# A nanobody against a coiled-coil protein

The target is a coiled coil domain-containing protein, possibly a single domain of it, and the binder is a 118-residue nanobody. Every statement about binding here comes from a computed assessment of a modelled interface, so neither structures nor outcomes are measured.

Target sequence: MSDKKLYEQKIQAEFDTCKAQVDKFKAEASGASANAQIEMHKQIKQLEDKMKEGQAKLAELVAASEEKFDAMKKGVESIWQSTKSTLHHASKHFGK

Starting nanobody: EVQLVESGGGVVQPGGSLRLSCAASGFTVTDYYQAWYRQAAGIERELIASILVYDATGYVDSVKGRFTISRDNSENTMYLQMNSLRAEDTGLYYCARGKGISQNVAYWGQGTLVTVSS

Structure prediction before any mutation:
């Protein structure tokens, strides 16, 4: 398995975990008071916007040739680190 | 039960267009990685277009600008619009679904044949 394929699998699993967390946040928001829901939905949208940006870069990497992998990997890593940061901040508004 | 059923293949002249469909059952298409692969004679299946969560799309260079992947959640169907077809586009076209949003293919359709010839 190529380095590109190994990276694709790793980063897809990380986004899948983040997607599951987003779904959990949505379920918690739907059961919250009206006042709490406003901030929770704002956090969910910000996280989903990051996820969408990450998926767009990942789609480009998945379709790209092996030759372009190293350059495209940097872009995907950058957005993934930003997405993790956004997830961390969002989690402060949800139950733990 | 997960099922993927391709349709829309046929014979076209170079420069022509076809639209392939992949009707899905047993899952909600927008929750999953889906893709189109094609297989020419004597060659392994190759990825040609993918659609990820949030409908993010990717294309290999040989089809970029000519093919468009999309899906319609209300019809639970993925599509491939193929324009400006060339002889090298001839092959068996498969739709595929990953494990969740993972591009590791877990399910394949039966394939639909596209033939581009004069």
């Amino acid at each position: 398995m190529s380095d590109k394929k190994l990276y694709e699998q790793k980063i897809q699993a990380e986004f899948d975990t983040c997607k599951a967390q987003v779904d959990k946040f949505k379920a918690e928001a739907s059961g919250a008071s009206a006042n709490a829901q406003i901030e929770m939905h704002k956090q969910i949208k910000q996280l989903e916007d990051k996820m969408k940006e990450g998926q767009a870069k990942l789609a480009e990497l998945v379709a790209a040739s092996e030759e372009k992998f190293d350059a495209m990997k940097k872009g995907v890593e950058s957005i993934w680190q930003s997405t993790k940061s956004t997830l961390h901040h969002a989690s402060k508004h949800f139950g733990k | 039960e997960v099922q993927l059923v391709e349709s829309g293949g046929g014979v076209v002249q170079p420069g022509g267009s076809l639209r392939l469909s992949c009707a899905a059952s047993g899952f909600t298409v927008t929750d999953y990685y889906q893709a189109w692969y094609r297989q020419a004679a004597g060659i392994e299946r190759e990825l040609i277009a993918s659609i990820l969560v949030y409908d993010a799309t990717g294309y290999v260079d040989s089809v970029k600008g000519r093919f468009t992947i999309s899906r319609d959640n209300s019809e639970n169907t993925m599509y491939l619009q193929m324009n400006s077809l060339r002889a090298e586009d001839t092959g068996l076209y498969y739709c595929a679904r990953g494990k969740g949003i993972s591009q590791n293919v877990a399910y394949w359709g039966q394939g639909t044949l596209v033939t581009v010839s004069s």

Residues are numbered sequentially along each chain, not by an antibody scheme. The site is helical and joins two stretches of the target: a polar one from K5 to K19, and one from M51 to K68 that includes the nonpolar L58, A59, V62 and A63.

In the starting nanobody, CDR2 residues L52, V53, Y54 and A56 gather around target Q55, L58 and A59, while CDR3 meets target E8, Q9, Q12 and D16. From the framework, L47 rests on target V62 and D61 forms a salt bridge with target K68. Each mutant is made from the current lead and compared with it, beginning with this design.

## The CDR2 tip

The first mutant combines Y54→G in CDR2 with N104→I in CDR3. Binder Y54 lies against target M51, K52 and Q55, and N104 hydrogen-bonds to target Q9. Predicted binding is far weaker, and no reliable pose emerges. Losing the aromatic ring, the amide or both could be responsible.

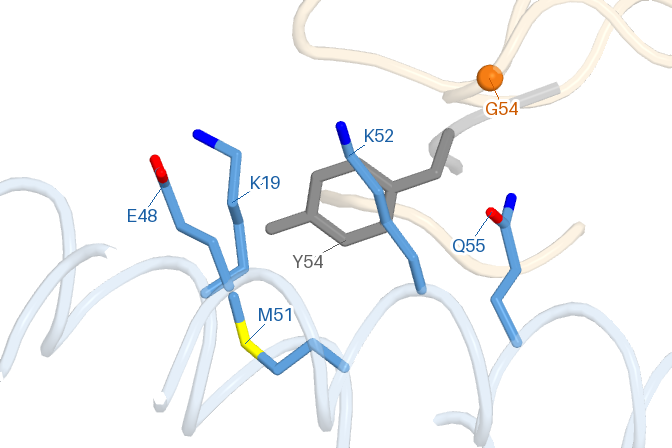
Y54→G near target M51, K52 and Q55, with the old side chain in gray, the new residue in orange and target residues in blue. Here and below, any dashes link polar atoms that lie close in one sampled model; the text counts only contacts that most of the models share.

Y54→F removes only the hydroxyl from the ring that meets target M51, K52 and Q55. This mutant ranks far lower and cannot be placed with confidence. The tyrosine shows no hydrogen bond to the target in the starting design, so its contacts do not explain the sensitivity.

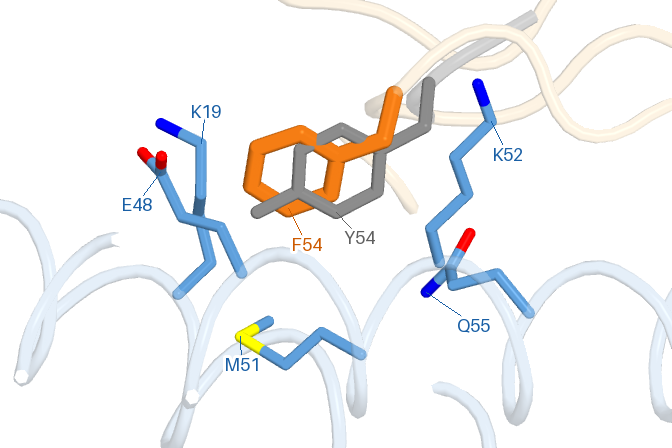
Y54→F beside target K19, M51, K52 and Q55.

Next door, V53→R replaces a valine that touches target K19 and Q55 and makes a backbone hydrogen bond to Q55. The mutant is predicted to bind better and becomes the current lead. R53 forms a salt bridge with target D16. Binder Y54 trades target M51 and K52 for K19 and a hydrogen bond to D16, while binder I101 leaves D16. The gain probably comes from a long, positive side chain reaching a carboxylate that valine cannot pair with.

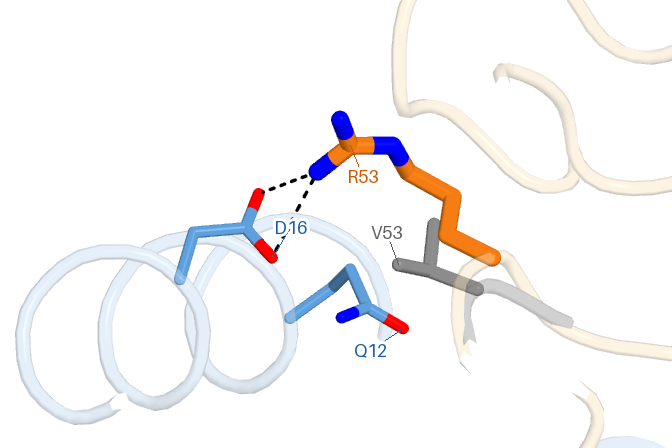
V53→R with target Q12 and D16, the old binder laid onto the new pose.

## CDR2 along the helix from Q55 to A63

A56→L and Y59→D are made together. Binder A56 sits against target Q55, and Y59 grazes target A63. The pair is predicted to impair binding severely, leaving no dependable model of the complex. Leucine may crowd the helix, or aspartate may put a charge too near a nonpolar surface; this mutant cannot separate the two.

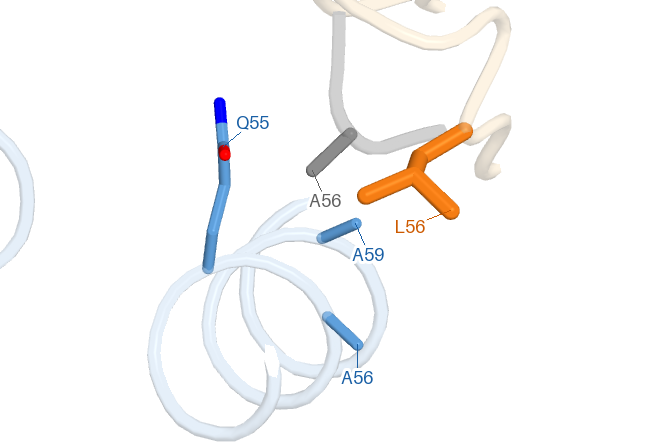
A56→L in the binder, facing target Q55, A56 and A59.

T57→Y puts an aromatic ring in place of a threonine that only brushes target A59. The mutant is predicted to bind far worse, and its pose is uncertain. A light contact need not mean spare room, and tyrosine may be too large here.

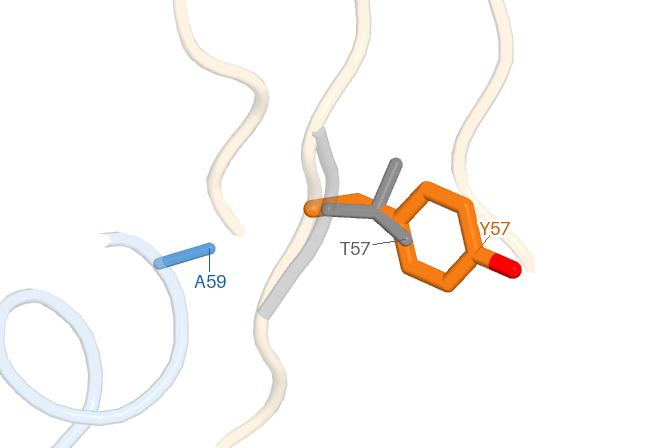
T57→Y beside target A59.

Binder S50, at the fringe of target A59 and V62, takes the substitution S50→N. Predicted binding is much weaker. N50 presses against V62, while binder Y54 regains target M51 but loses its hydrogen bond to D16, and binder I101 loses contact with target A13. A larger polar group against a nonpolar patch plausibly shifts the binder at a cost to contacts elsewhere.

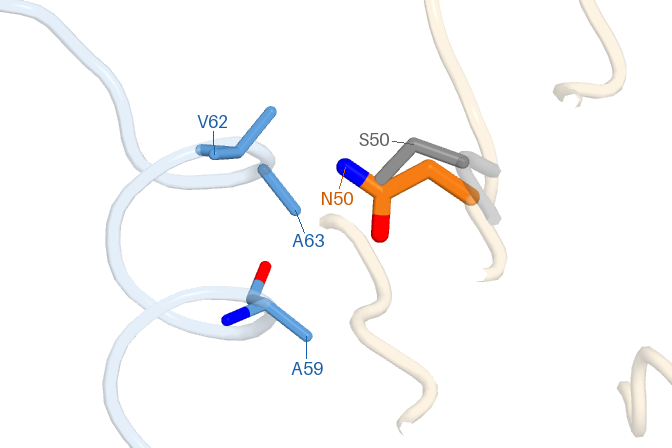
S50→N with target A59, V62 and A63.

Y59→T exchanges the ring that skims target A63 for a small, branched side chain. The mutant ranks about level with the current lead and is not carried forward. T59 touches A63 just as lightly, which suggests that the ring contributes little at this edge.

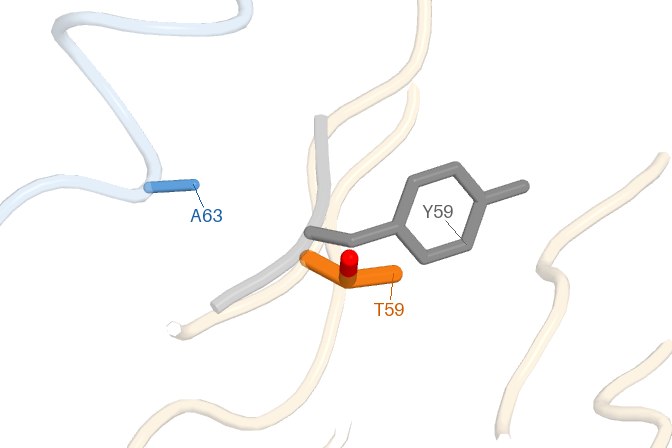
Y59→T beside target A63.

In the current lead, binder Y54 hydrogen-bonds to target D16 and lies against D16, K19 and Q55. With Y54→H, the design ranks far lower and has no well-defined pose. The smaller, more polar histidine ring probably covers this surface less well.

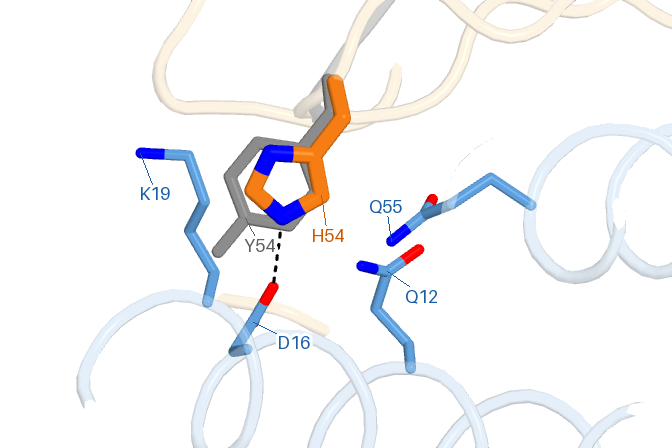
Y54→H among target Q12, D16, K19 and Q55.

G58→V adds a side chain where the binder makes only glancing contact with target A59 and A63. Binding is predicted to be much worse, with no trustworthy placement of the nanobody. Valine may obstruct the close approach to the helix, or disfavor a backbone shape that glycine allows.

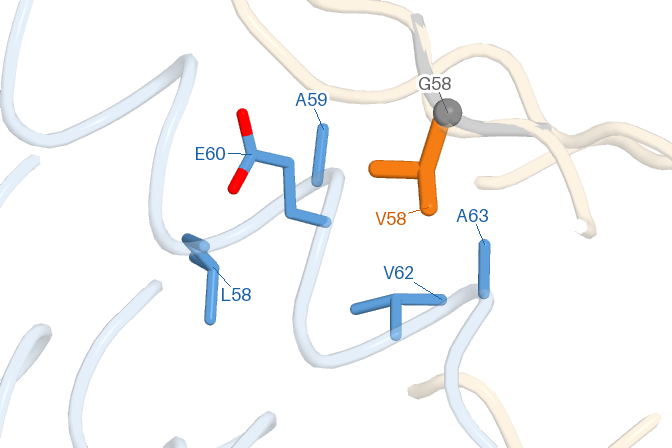
G58→V laid onto the earlier design's pose, near target A59, V62 and A63.

A56→W places the largest side chain where the binder's alanine meets target Q55. The substitution is predicted to impair binding greatly, and the pose is unresolved. A space suited to a methyl group seems unlikely to hold an indole, a reading consistent with the earlier mutant containing leucine.

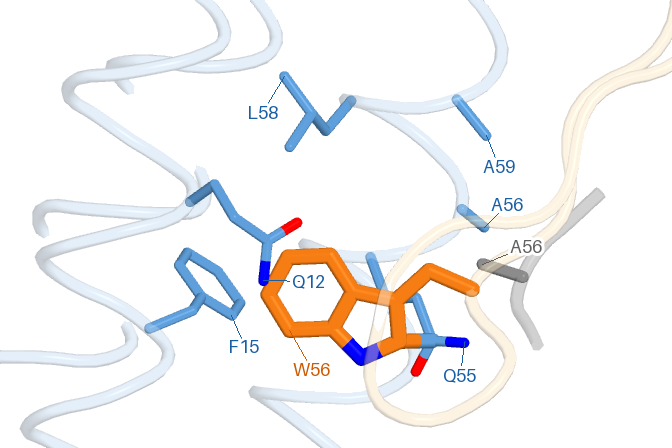
A56→W in the binder, near target Q12, F15, Q55, L58 and A59.

## CDR3 and CDR1 around Q12 and V62

In CDR3, I101→Y replaces an isoleucine that rests on target A13 in the current lead. Predicted binding is stronger, and Y101 is carried forward with R53. The tyrosine lies against target Q12. Binder L47 takes up contact with target V62 as Y33 eases away from it, and binder Y54 loses its contact with target K19 and its hydrogen bond to D16. R53 now touches K19 despite their like charges. A flat ring may suit the glutamine's planar amide, although the wider rearrangement could also contribute.

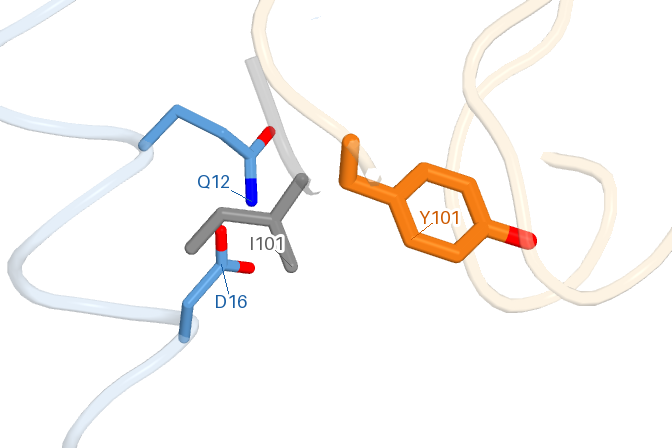
I101→Y with target Q12 and D16, the old binder laid onto the new pose.

The next mutant pairs Q34→M in CDR1 with Q103→P in CDR3. Binder Q34 has no persistent target contact, whereas Q103 hydrogen-bonds to target Q12 and touches V62. The mutant ranks higher, and both substitutions enter the current lead. P103 nestles against target E8 and V62, M34 remains outside the interface, and binder N104 loses its hydrogen bond to target Q9. Proline may stiffen the loop in a useful shape, and methionine may improve the nanobody's internal packing, but neither can be credited alone.

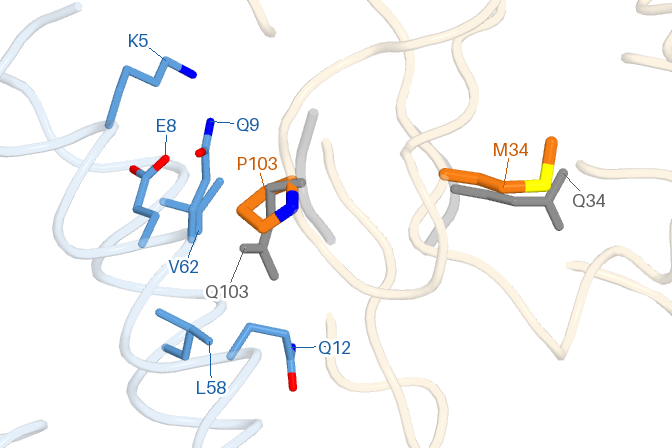
Q103→P and Q34→M, shown with target E8, Q9, Q12 and V62.

Y33→F removes the hydroxyl from a CDR1 residue in marginal contact with target V62. Predicted binding is essentially unchanged, and the current lead keeps tyrosine. F33 sits more fully against V62, so the hydroxyl appears dispensable and the closer contact brings no evident gain.

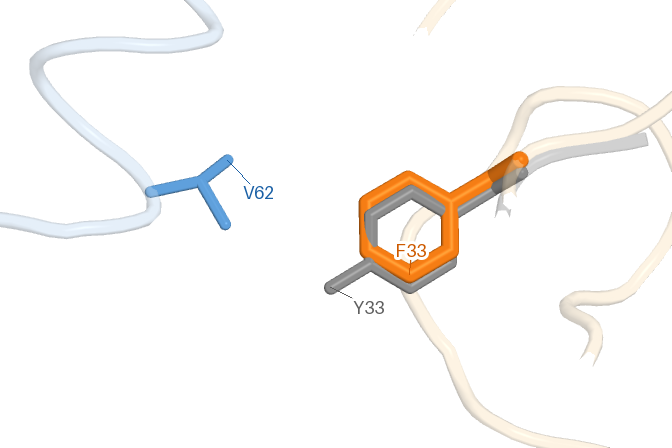
Y33→F beside target V62.

Y33→Q is combined with S102→L. Binder Y33 only skirts target V62, as S102 does target Q9 and Q12. The mutant is predicted to bind far worse. Q33 and the backbone of L102 both hydrogen-bond to target Q12, and binder Y101 gains target A13 and a hydrogen bond to D16. However, binder L47 moves from target V62 to A63, R53 loses its backbone hydrogen bond to target Q55, and P103 leaves target E8. The new polar contacts seem not to repay this disturbance, whichever substitution causes it.

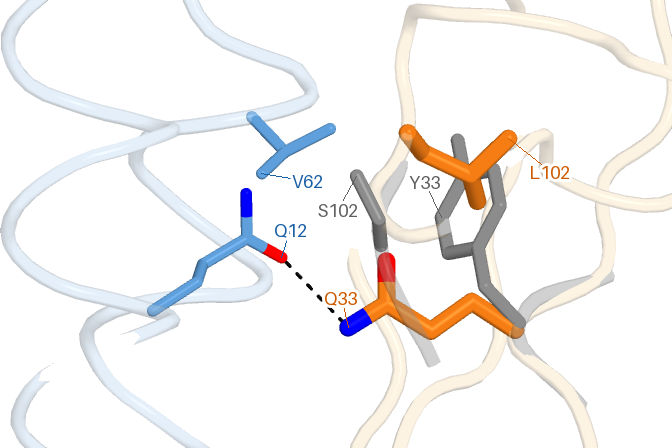
S102→L and Y33→Q with target Q12 and V62, the old binder laid onto the new pose.

## The surface around M51, K52 and Q55

A56→D introduces a carboxylate where the binder's methyl group rests on target Q55. The mutant ranks far lower, and no convincing complex is modelled. Aspartate is both larger than alanine and costly to strip of water. Taken with the leucine and tryptophan mutants, it suggests that this position has little room.

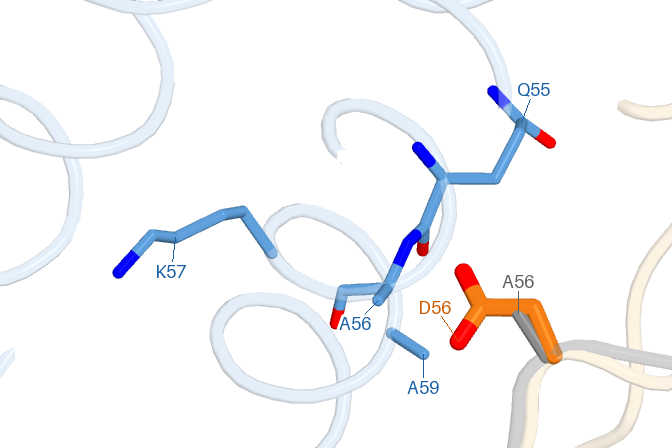
A56→D in the binder, laid onto the earlier design's pose near target Q55, A56, K57 and A59.

T30→D in CDR1 is made together with Y54→F. Binder T30 has no lasting target contact, and Y54 now lies against target M51, K52 and Q55. Predicted binding stays about the same, so the current lead is retained. D30 remains clear of the interface, while F54 keeps the tyrosine's partners and adds target K19. Since Y54→F alone ranks far lower in the starting design, its effect appears to depend on the surrounding sequence. The substitutions carried forward may make the hydroxyl unnecessary, though compensation by D30 cannot be excluded.

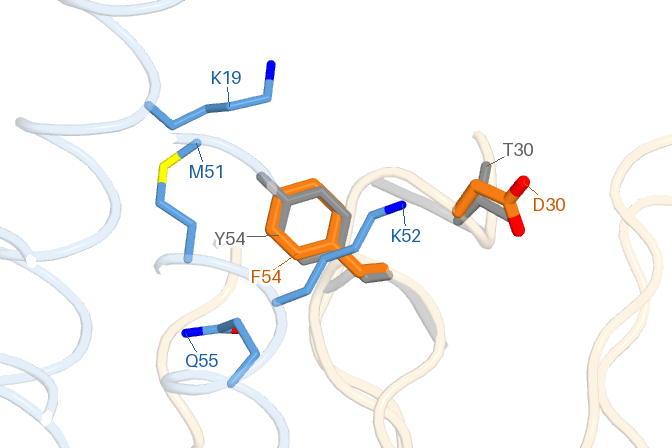
Y54→F and T30→D, shown with target K19, M51, K52 and Q55.

## The interface as a whole

The highest-ranked design carries Q34→M, V53→R, I101→Y and Q103→P. It is predicted to bind far better than the starting nanobody, and its interface is modelled with confidence.

Final nanobody: EVQLVESGGGVVQPGGSLRLSCAASGFTVTDYYMAWYRQAAGIERELIASILRYDATGYVDSVKGRFTISRDNSENTMYLQMNSLRAEDTGLYYCARGKGYSPNVAYWGQGTLVTVSS

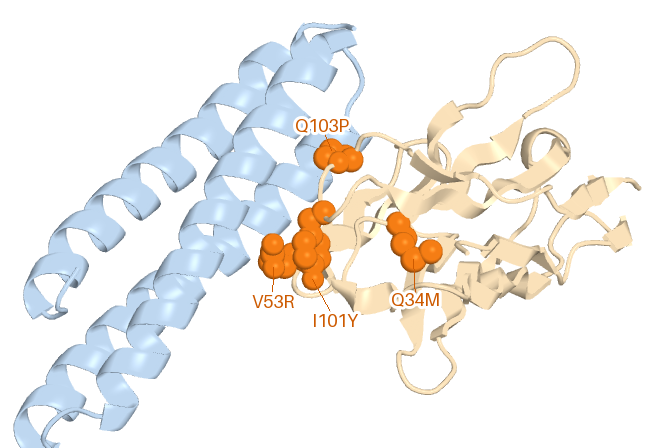
The whole final complex, with the target in pale blue, the binder in pale orange and side chains that differ from the start as orange spheres.

The predictions favor a binder that spans both helical stretches. In CDR2, this means nonpolar L52 on target L58 and A59, and an arginine at 53 that pairs with target D16 while its backbone bonds to Q55. Position 54 favors an aromatic ring over target M51, K52 and Q55, with tyrosine the most dependable choice. In CDR3, the favored arrangement is Y101 on target Q12, N104 on target Q9, and P103 on target E8 and V62, the proline having been tested only alongside M34. Framework L47 covers target V62, and D61 supplies a negative charge for target K68.

The predictions also favor keeping the binder small where it approaches the helix from Q55 to A63: every mutant that enlarges binder S50, A56, T57 or G58 ranks far lower. Threonine at binder position 59 and phenylalanine at 33 are tolerated. The changes to avoid are added bulk along that helix, a negative charge at binder position 56, a small or more polar replacement for the ring at 54, and new hydrogen bonds that come at the expense of the fit around target Q55 and V62.